Target, a 2Fe-2S iron-sulfur cluster-binding protein from Cyanophyceae: MSVNIKFVLPSGETFLLSGEEGESLLQLKQSYPSELNDLECACEGSLACSTCHVIVDKIHYPMTGEISDEENDMLDLAPKVTATSRLGCQVKLTKQLEGAIFTIPSNNRNTSLSSR

Starting nanobody: QVQLQESGGGLVQAGGSLRLSCAASGTTVSSNNVGWYRQAPGKEREFVAAIDWDGDTFYADSVKGRFTISRDNAKNTVYLQMNSLKPEDTAVYYCAVLLTDSRGTPTDDYWGQGTQVTVSS

Folding the sequences together gives this model.
């Protein structure tokens, strides 16, 4: 079953994208690589980076599933984290997320957050 | 102050139609995501339909083809046209607006008080 969602890019540009239930936002990026170029996902879901960081709208944030301790630890190191931030590789599409808005925070290359 | 007022609910026989209205003040419907949600007794609130600032529309599978969301920017009002109504559509219908900043980052959400829709068999 497809799920339609809206992405907002750092430029303010928006895309209406469609994914399948059970796909993560990482898998969605792989289906729309040019549209979601700003969603880097450098560690490919290994929770070794925060480059798949998205901000979820407040209505849909509680529907994005539980956040593991590992994700929380990585989010604590992410630039521009908000109360409704998630790592996109950990967010799987469900019917509850129809119409959800995911905002990609602007790239801030002055972050130097080392895991060490 | 953002305020939302739903209207247009009522009692209707199965197969009938209703049009719900959500009049907004304190914000503009054309700049935001505005949606309809419903809650039947003993059930969790569920998504029905939404229209966003780009005019893109979103529908729950259970209402596709029967319900149509639209807006009138001059009246600052969002509508839900509900056709071919079924007893399963019986619920309190809520309008909600999701506010975003100029980049589209979500800031707050606001909800109306709800309007009752009852579909008799």
């Amino acid at each position: 079953m497809s799920v339609n969602i809206k992405f907002v890019l750092p430029s303010g540009e928006t895309f209406l994208l469609s994914g399948e239930e059970g796909e993560s936002l990482l898998q969605l990026k792989q289906s729309y690589p040019s549209e979601l170029n700003d969603l880097e996902c450098a560690c490919e879901g290994s929770l070794a980076c925060s480059t798949c960081h998205v901000i979820v709208d407040k209505i849909h944030y509680p529907m994005t599933g539980e956040i593991s301790d590992e994700e929380n630890d990585m989010l604590d190191l992410a630039p521009k984290v908000t109360a409704t931030s998630r790592l996109g590789c950990q967010v799987k599409l469900t019917k509850q997320l129809e119409g959800a808005i995911f905002t990609i925070p602007s790239n801030n290359r002055n972050t130097s957050l080392s895991s060490r | 102050q953002v305020q939302l007022q739903e209207s247009g609910g009522g009692l209707v026989q199965a197969g009938g139609s209703l049009r719900l209205s959500c009049a907004a003040s304190g914000t503009t419907v054309s700049s935001n995501n505005v949606g309809w949600y419903r809650q039947a007794p003993g059930k969790e609130r569920e998504f029905v339909a939404a229209i966003d600032w780009d005019g893109d529309t979103f529908y729950a599978d259970s209402v596709k083809g029967r319900f149509t969301i639209s807006r009138d920017n001059a009246k600052n009002t969002v509508y839900l046209q509900m056709n071919s109504l079924k007893p399963e559509d019986t619920a309190v219908y809520y309008c909600a607006v999701l506010l975003t900043d100029s980049r589209g980052t979500p800031t707050d959400d606001y909800w109306g008080q709800g309007t009752q829709v009852t579909v008799s068999s």

The site covered strands of the target, including Lys6, Thr14, Leu16 and Ile101, and the loops at Asp57 to His60 and Glu98 to Ala100. All structures and binding outcomes here were computed, and none was measured. Numbering runs sequentially along each chain, with no antibody scheme.

In the starting model, the binder's CDR2 surrounded target Lys6 with Asp52, Asp54 and Asp56, while its Trp53 and Phe58 lay against the strands. CDR3 reached target Asp57, Lys58, Ile59 and Thr103. Each variant was made from, and compared with, the best design so far, called the parent. All mutations were in the binder.

Y59R with G104A was predicted to be strongly deleterious. In the parent, Tyr59 only grazed target Glu98, and the Gly104 backbone hydrogen-bonded to target Thr103. The variant had no reliable binding pose, and the damage could not be assigned to either mutation.

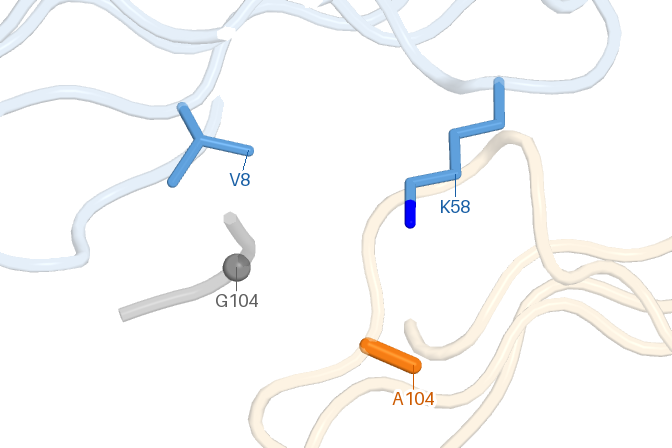
G104A laid onto the parent's pose near target Val8 and Lys58, with the old residue in gray, the new one in orange and target residues in blue. Throughout, dashed lines are the polar contacts of just the one model drawn; the text goes by what most predictions agree on, which may be fewer bonds.

G104Y alone was expected to hurt badly. No dependable pose remained to show what became of the backbone hydrogen bond to target Thr103. One possible reading is that CDR3, as it sat in this parent, could not accommodate a ring in place of its small, flexible glycine.

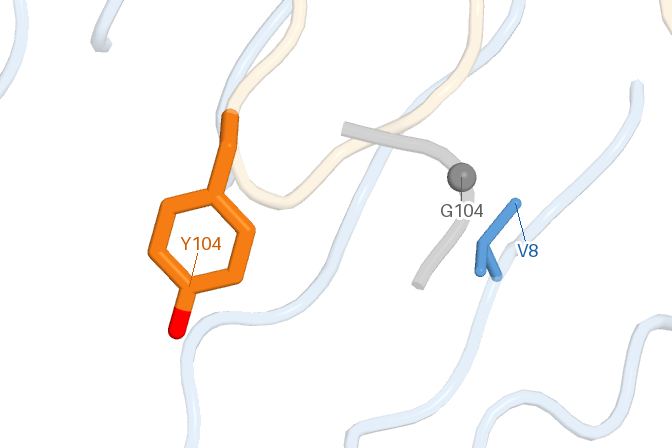
G104Y laid onto the parent's pose, beside target Val8.

D52G was expected to reduce affinity sharply. Asp52 had formed a salt bridge with target Lys6, and the glycine variant could not be placed with confidence. The neighboring aspartates apparently could not cover for the missing carboxylate, although glycine may also have loosened CDR2.

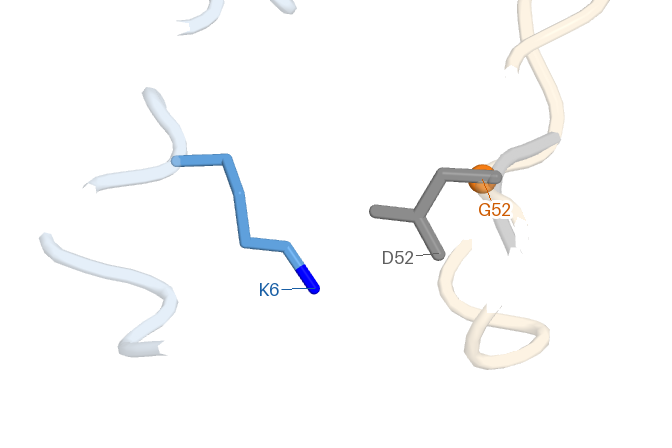
D52G overlaid on the parent's pose, with target Lys6.

W53V was predicted to be harmful. Trp53 had rested against target Lys6, Val8, Thr14 and Ile101, whereas valine made no consistent contact. The hydrogen bonds from binder Asp54 to target Thr14 and from the binder's Thr107 backbone to target Lys58 also disappeared, though binder Leu98 gained contact with target Ile59. Valine was probably too short to span the surface that the broad indole had covered.

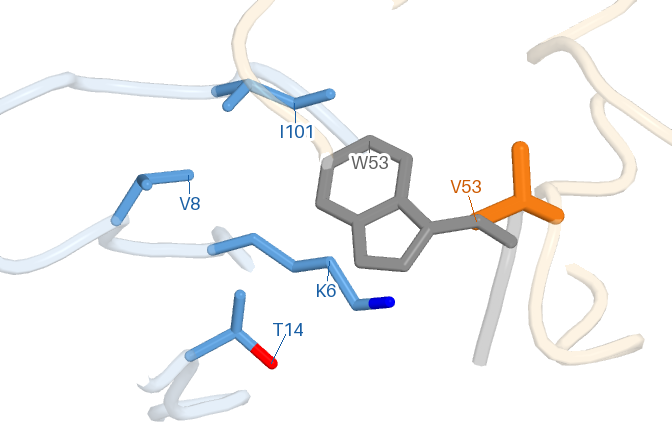
W53V with target Lys6, Val8, Thr14 and Ile101.

Combining D54E and G104T was expected to hurt severely. Asp54 had both paired with target Lys6 and hydrogen-bonded to target Thr14, while Gly104 had bonded to target Thr103 through its backbone. No credible pose emerged. Glutamate kept the charge but may have overshot those partners, or the branched threonine may have strained CDR3.

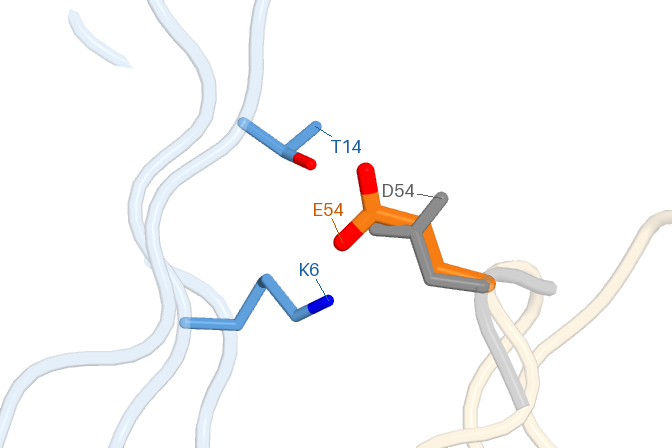
D54E laid onto the parent's pose, with target Lys6 and Thr14.

D54S plus F58W was predicted to be deleterious. Serine removed a charge partner of target Lys6, and tryptophan enlarged a ring that had fitted against target Asn4, Leu16, Glu98 and Gly99. The resulting pose was uncertain, so lost charge and crowding both remained possible explanations.

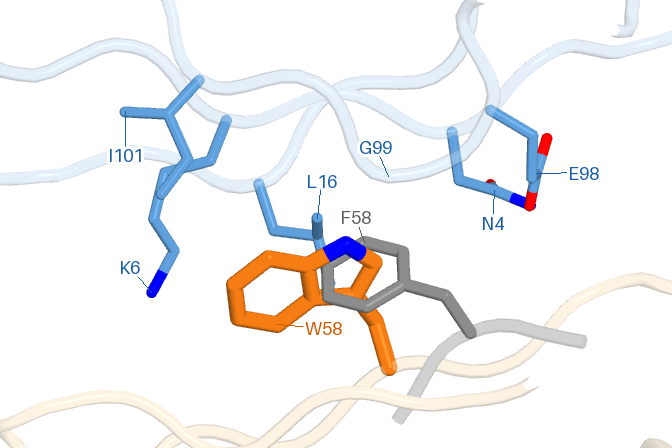
F58W among target Asn4, Lys6, Leu16, Glu98, Gly99 and Ile101.

N33I, in CDR1, was predicted to be very harmful. Asn33 had leaned on target Ile101, and the isoleucine variant found no trustworthy pose. A hydrophobic side chain might seem a natural match for that neighbor, and the contacts did not explain the loss.

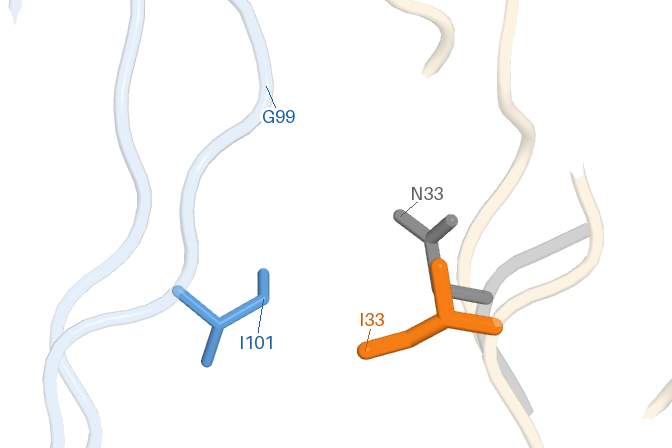
N33I beside target Gly99 and Ile101.

Together, D56N and Y59H were expected to reduce affinity greatly. Asp56 had made a salt bridge to target Lys6 and touched target Leu16, while Tyr59 was marginal to the interface. The variant's placement was unreliable. Neutralizing the aspartate was the more obvious suspect, but an effect of His59 could not be excluded.

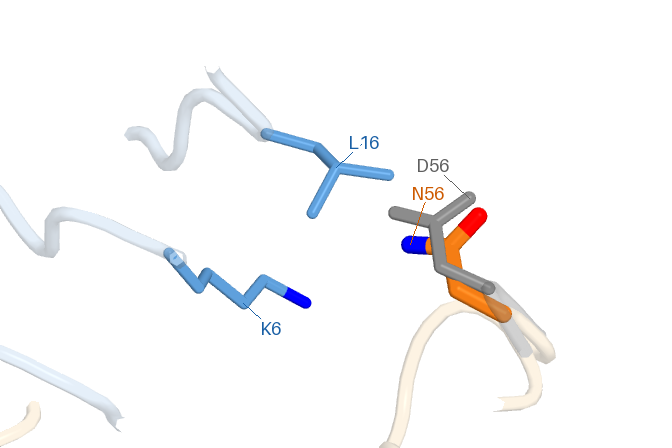
D56N with target Lys6 and Leu16.

The pair W53L and D109W was predicted to be highly deleterious. It shrank the side chain covering target Lys6, Val8, Thr14 and Ile101, and put a bulky ring where Asp109 had met target Ile59. With no convincing pose, the two effects could not be separated, though the result was consistent with W53V.

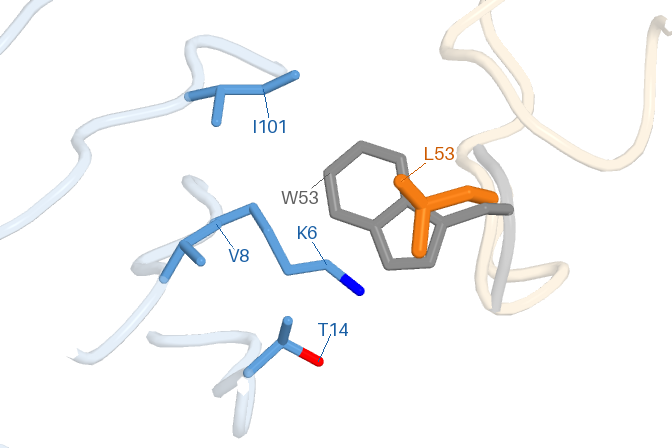
W53L overlaid on the parent's pose, with target Lys6, Val8, Thr14 and Ile101.

D108S was expected to hurt a great deal. Asp108 in CDR3 had formed a salt bridge with target Lys58, which a neutral serine could not reproduce, and the model no longer settled on a pose. As a single mutation, this pointed to a second important charge pairing besides the one at target Lys6.

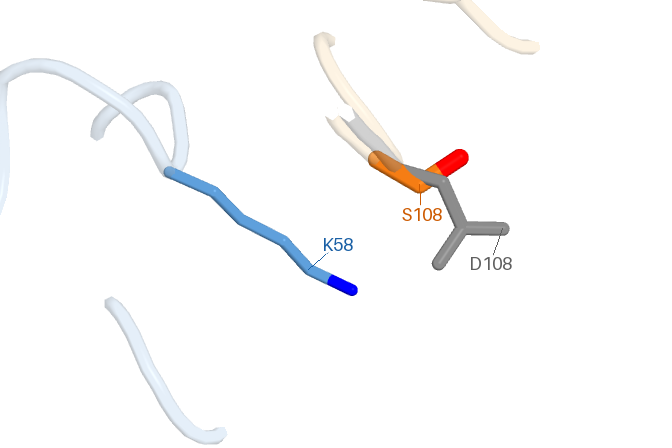
D108S laid onto the parent's pose, beside target Lys58.

N33Y with T105V was predicted to be strongly beneficial, and this variant became the parent. Tyr33 kept the contact with target Ile101, extended to target Gly99 and hydrogen-bonded to that residue's backbone. In CDR3, Thr105 had touched target Ile55, whereas Val105 sat against target Thr103. Tyrosine plausibly suited its spot by offering both a ring for packing and a polar tip for the exposed backbone, which isoleucine lacked. Still, the gain belonged to the pair.

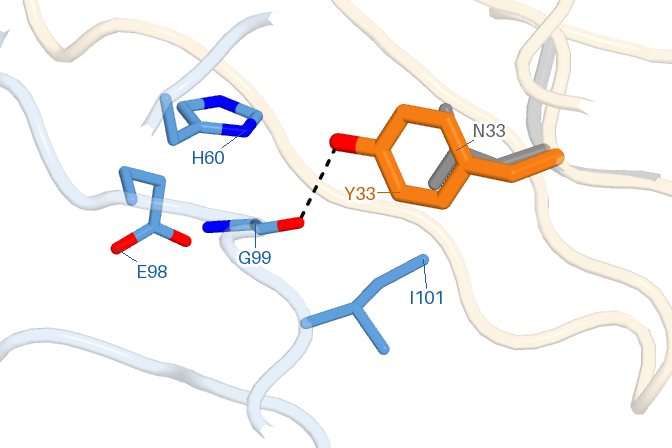
N33Y with target His60, Glu98, Gly99 and Ile101.

On that parent, F58H plus D108W was predicted to be very harmful. Phe58 had covered target Asn4, Leu16 and Gly99, and Asp108 had still paired with target Lys58. The variant could not be positioned reliably. Given D108S, losing the salt bridge may have been enough, and the more polar histidine may also have packed less well.

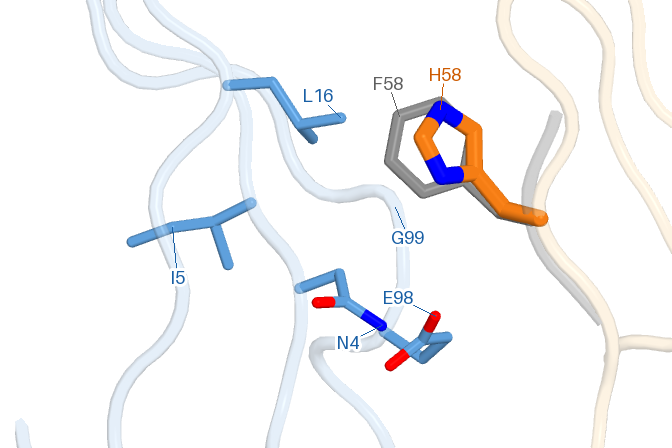
F58H overlaid on the parent's pose, with target Asn4, Ile5, Leu16, Glu98 and Gly99.

G104Y, now made alongside Tyr33 and Val105, was expected to enhance affinity and was carried forward. In this parent, Gly104 only brushed target Val8 and Thr103, while the new tyrosine lay against target Thr14. Binder Arg103 gained a hydrogen bond to the backbone of target Pro10, and binder Tyr33 reached target His60, although the binder's Thr107 backbone lost its bond to target Lys58.

The same mutation had been predicted to be very harmful in the starting design. By this stage Gly104 no longer held its hydrogen bond to target Thr103, which suggested that the two retained mutations had shifted CDR3 enough to admit a ring.

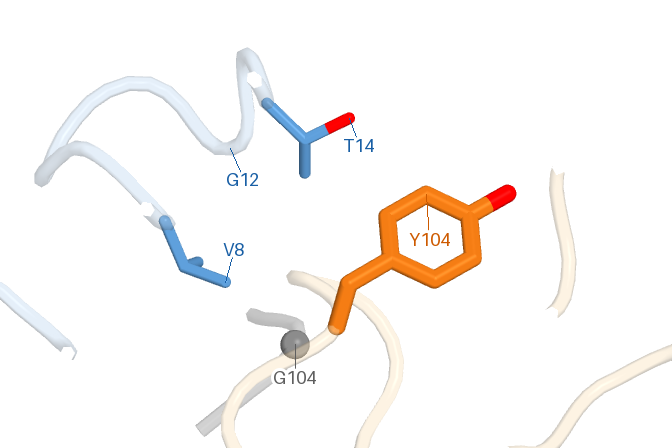
G104Y near target Val8, Gly12 and Thr14.

Y33D was predicted to be severely deleterious. Tyr33 had contacted target His60, Gly99 and Ile101 and bonded to the Gly99 backbone, and its replacement left no dependable pose. Aspartate probably lacked the reach and packing surface, and its charge may have been unwelcome near target Glu98.

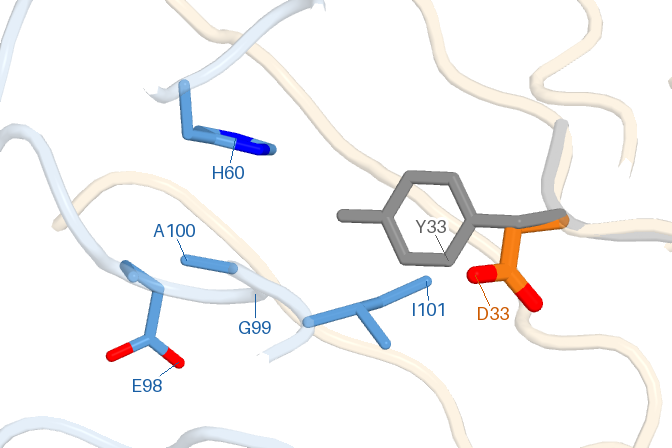
Y33D laid onto the parent's pose, with target His60 and Glu98 through Ile101.

D56S combined with F58I was expected to reduce affinity substantially. Where Asp56 had paired with target Lys6 and touched Leu16, serine barely reached the lysine. Ile58 kept target Leu16 and Gly99 but gave up the phenylalanine's contacts with Asn4, Lys6 and Glu98.

Elsewhere, binder Tyr33 lost its packing against target His60 and Gly99, and binder Asp61 left target Met1. New contacts from binder Phe47 to target Gly99 and from the binder's Thr107 backbone to target Lys58 did not compensate. Both mutations thinned the interface, so either could have driven the loss.

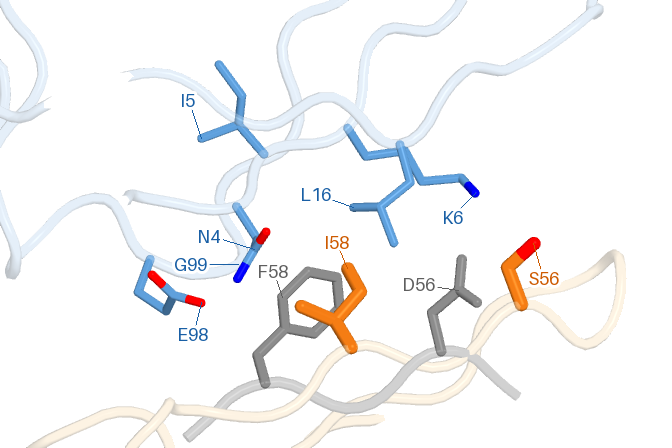
F58I and D56S with target Asn4, Ile5, Lys6, Leu16, Glu98 and Gly99.

Y33G was expected to hurt markedly. It removed the side chain that had met target His60, Gly99 and Ile101, and no reliable pose was found. Since glycine added no charge, the simplest reading of both this and Y33D was that the interface had come to depend on the tyrosine itself.

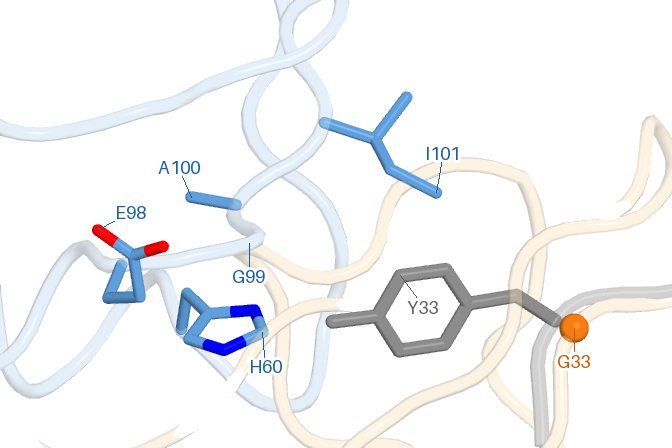
Y33G overlaid on the parent's pose, with target His60 and Glu98 through Ile101.

The best design carried N33Y, G104Y and T105V, had a confidently modelled interface, and was predicted to bind far better than the start: QVQLQESGGGLVQAGGSLRLSCAASGTTVSSNYVGWYRQAPGKEREFVAAIDWDGDTFYADSVKGRFTISRDNAKNTVYLQMNSLKPEDTAVYYCAVLLTDSRYVPTDDYWGQGTQVTVSS

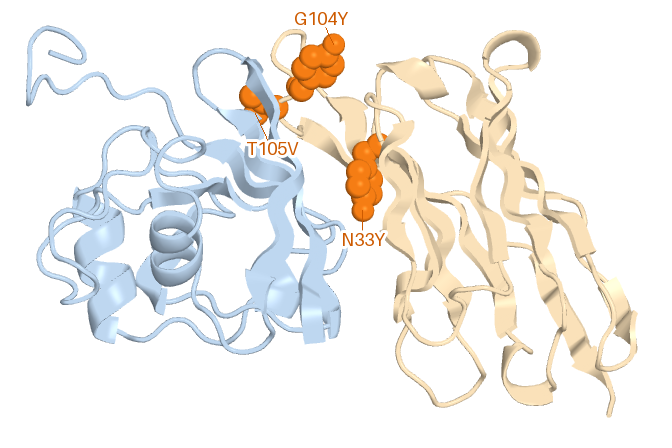
The final complex, with the target in pale blue, the binder in pale orange and the side chains that differ from the start as orange spheres.

Overall, the predictions favored acidic partners for the target's lysines: binder Asp52, Asp54 and Asp56 around Lys6, and binder Asp108 at Lys58. The evidence was cleanest for positions 52 and 108, which were mutated alone. They also favored broad aromatic side chains, with Trp53 across the target's strands, Tyr33 reaching the target's Gly99 backbone and, judging only from paired mutations, Phe58 against target Leu16. Binder Tyr37 and Trp111 at target Ile59, and binder Phe47 at target Glu98, added framework contacts that were never varied.

In CDR3, the predictions favored Tyr104 against target Thr14 only once Tyr33 and Val105 were present, so it should not be treated as an independent gain. They argued against removing the carboxylates that met the lysines, shrinking Trp53, or putting isoleucine, aspartate or glycine at position 33.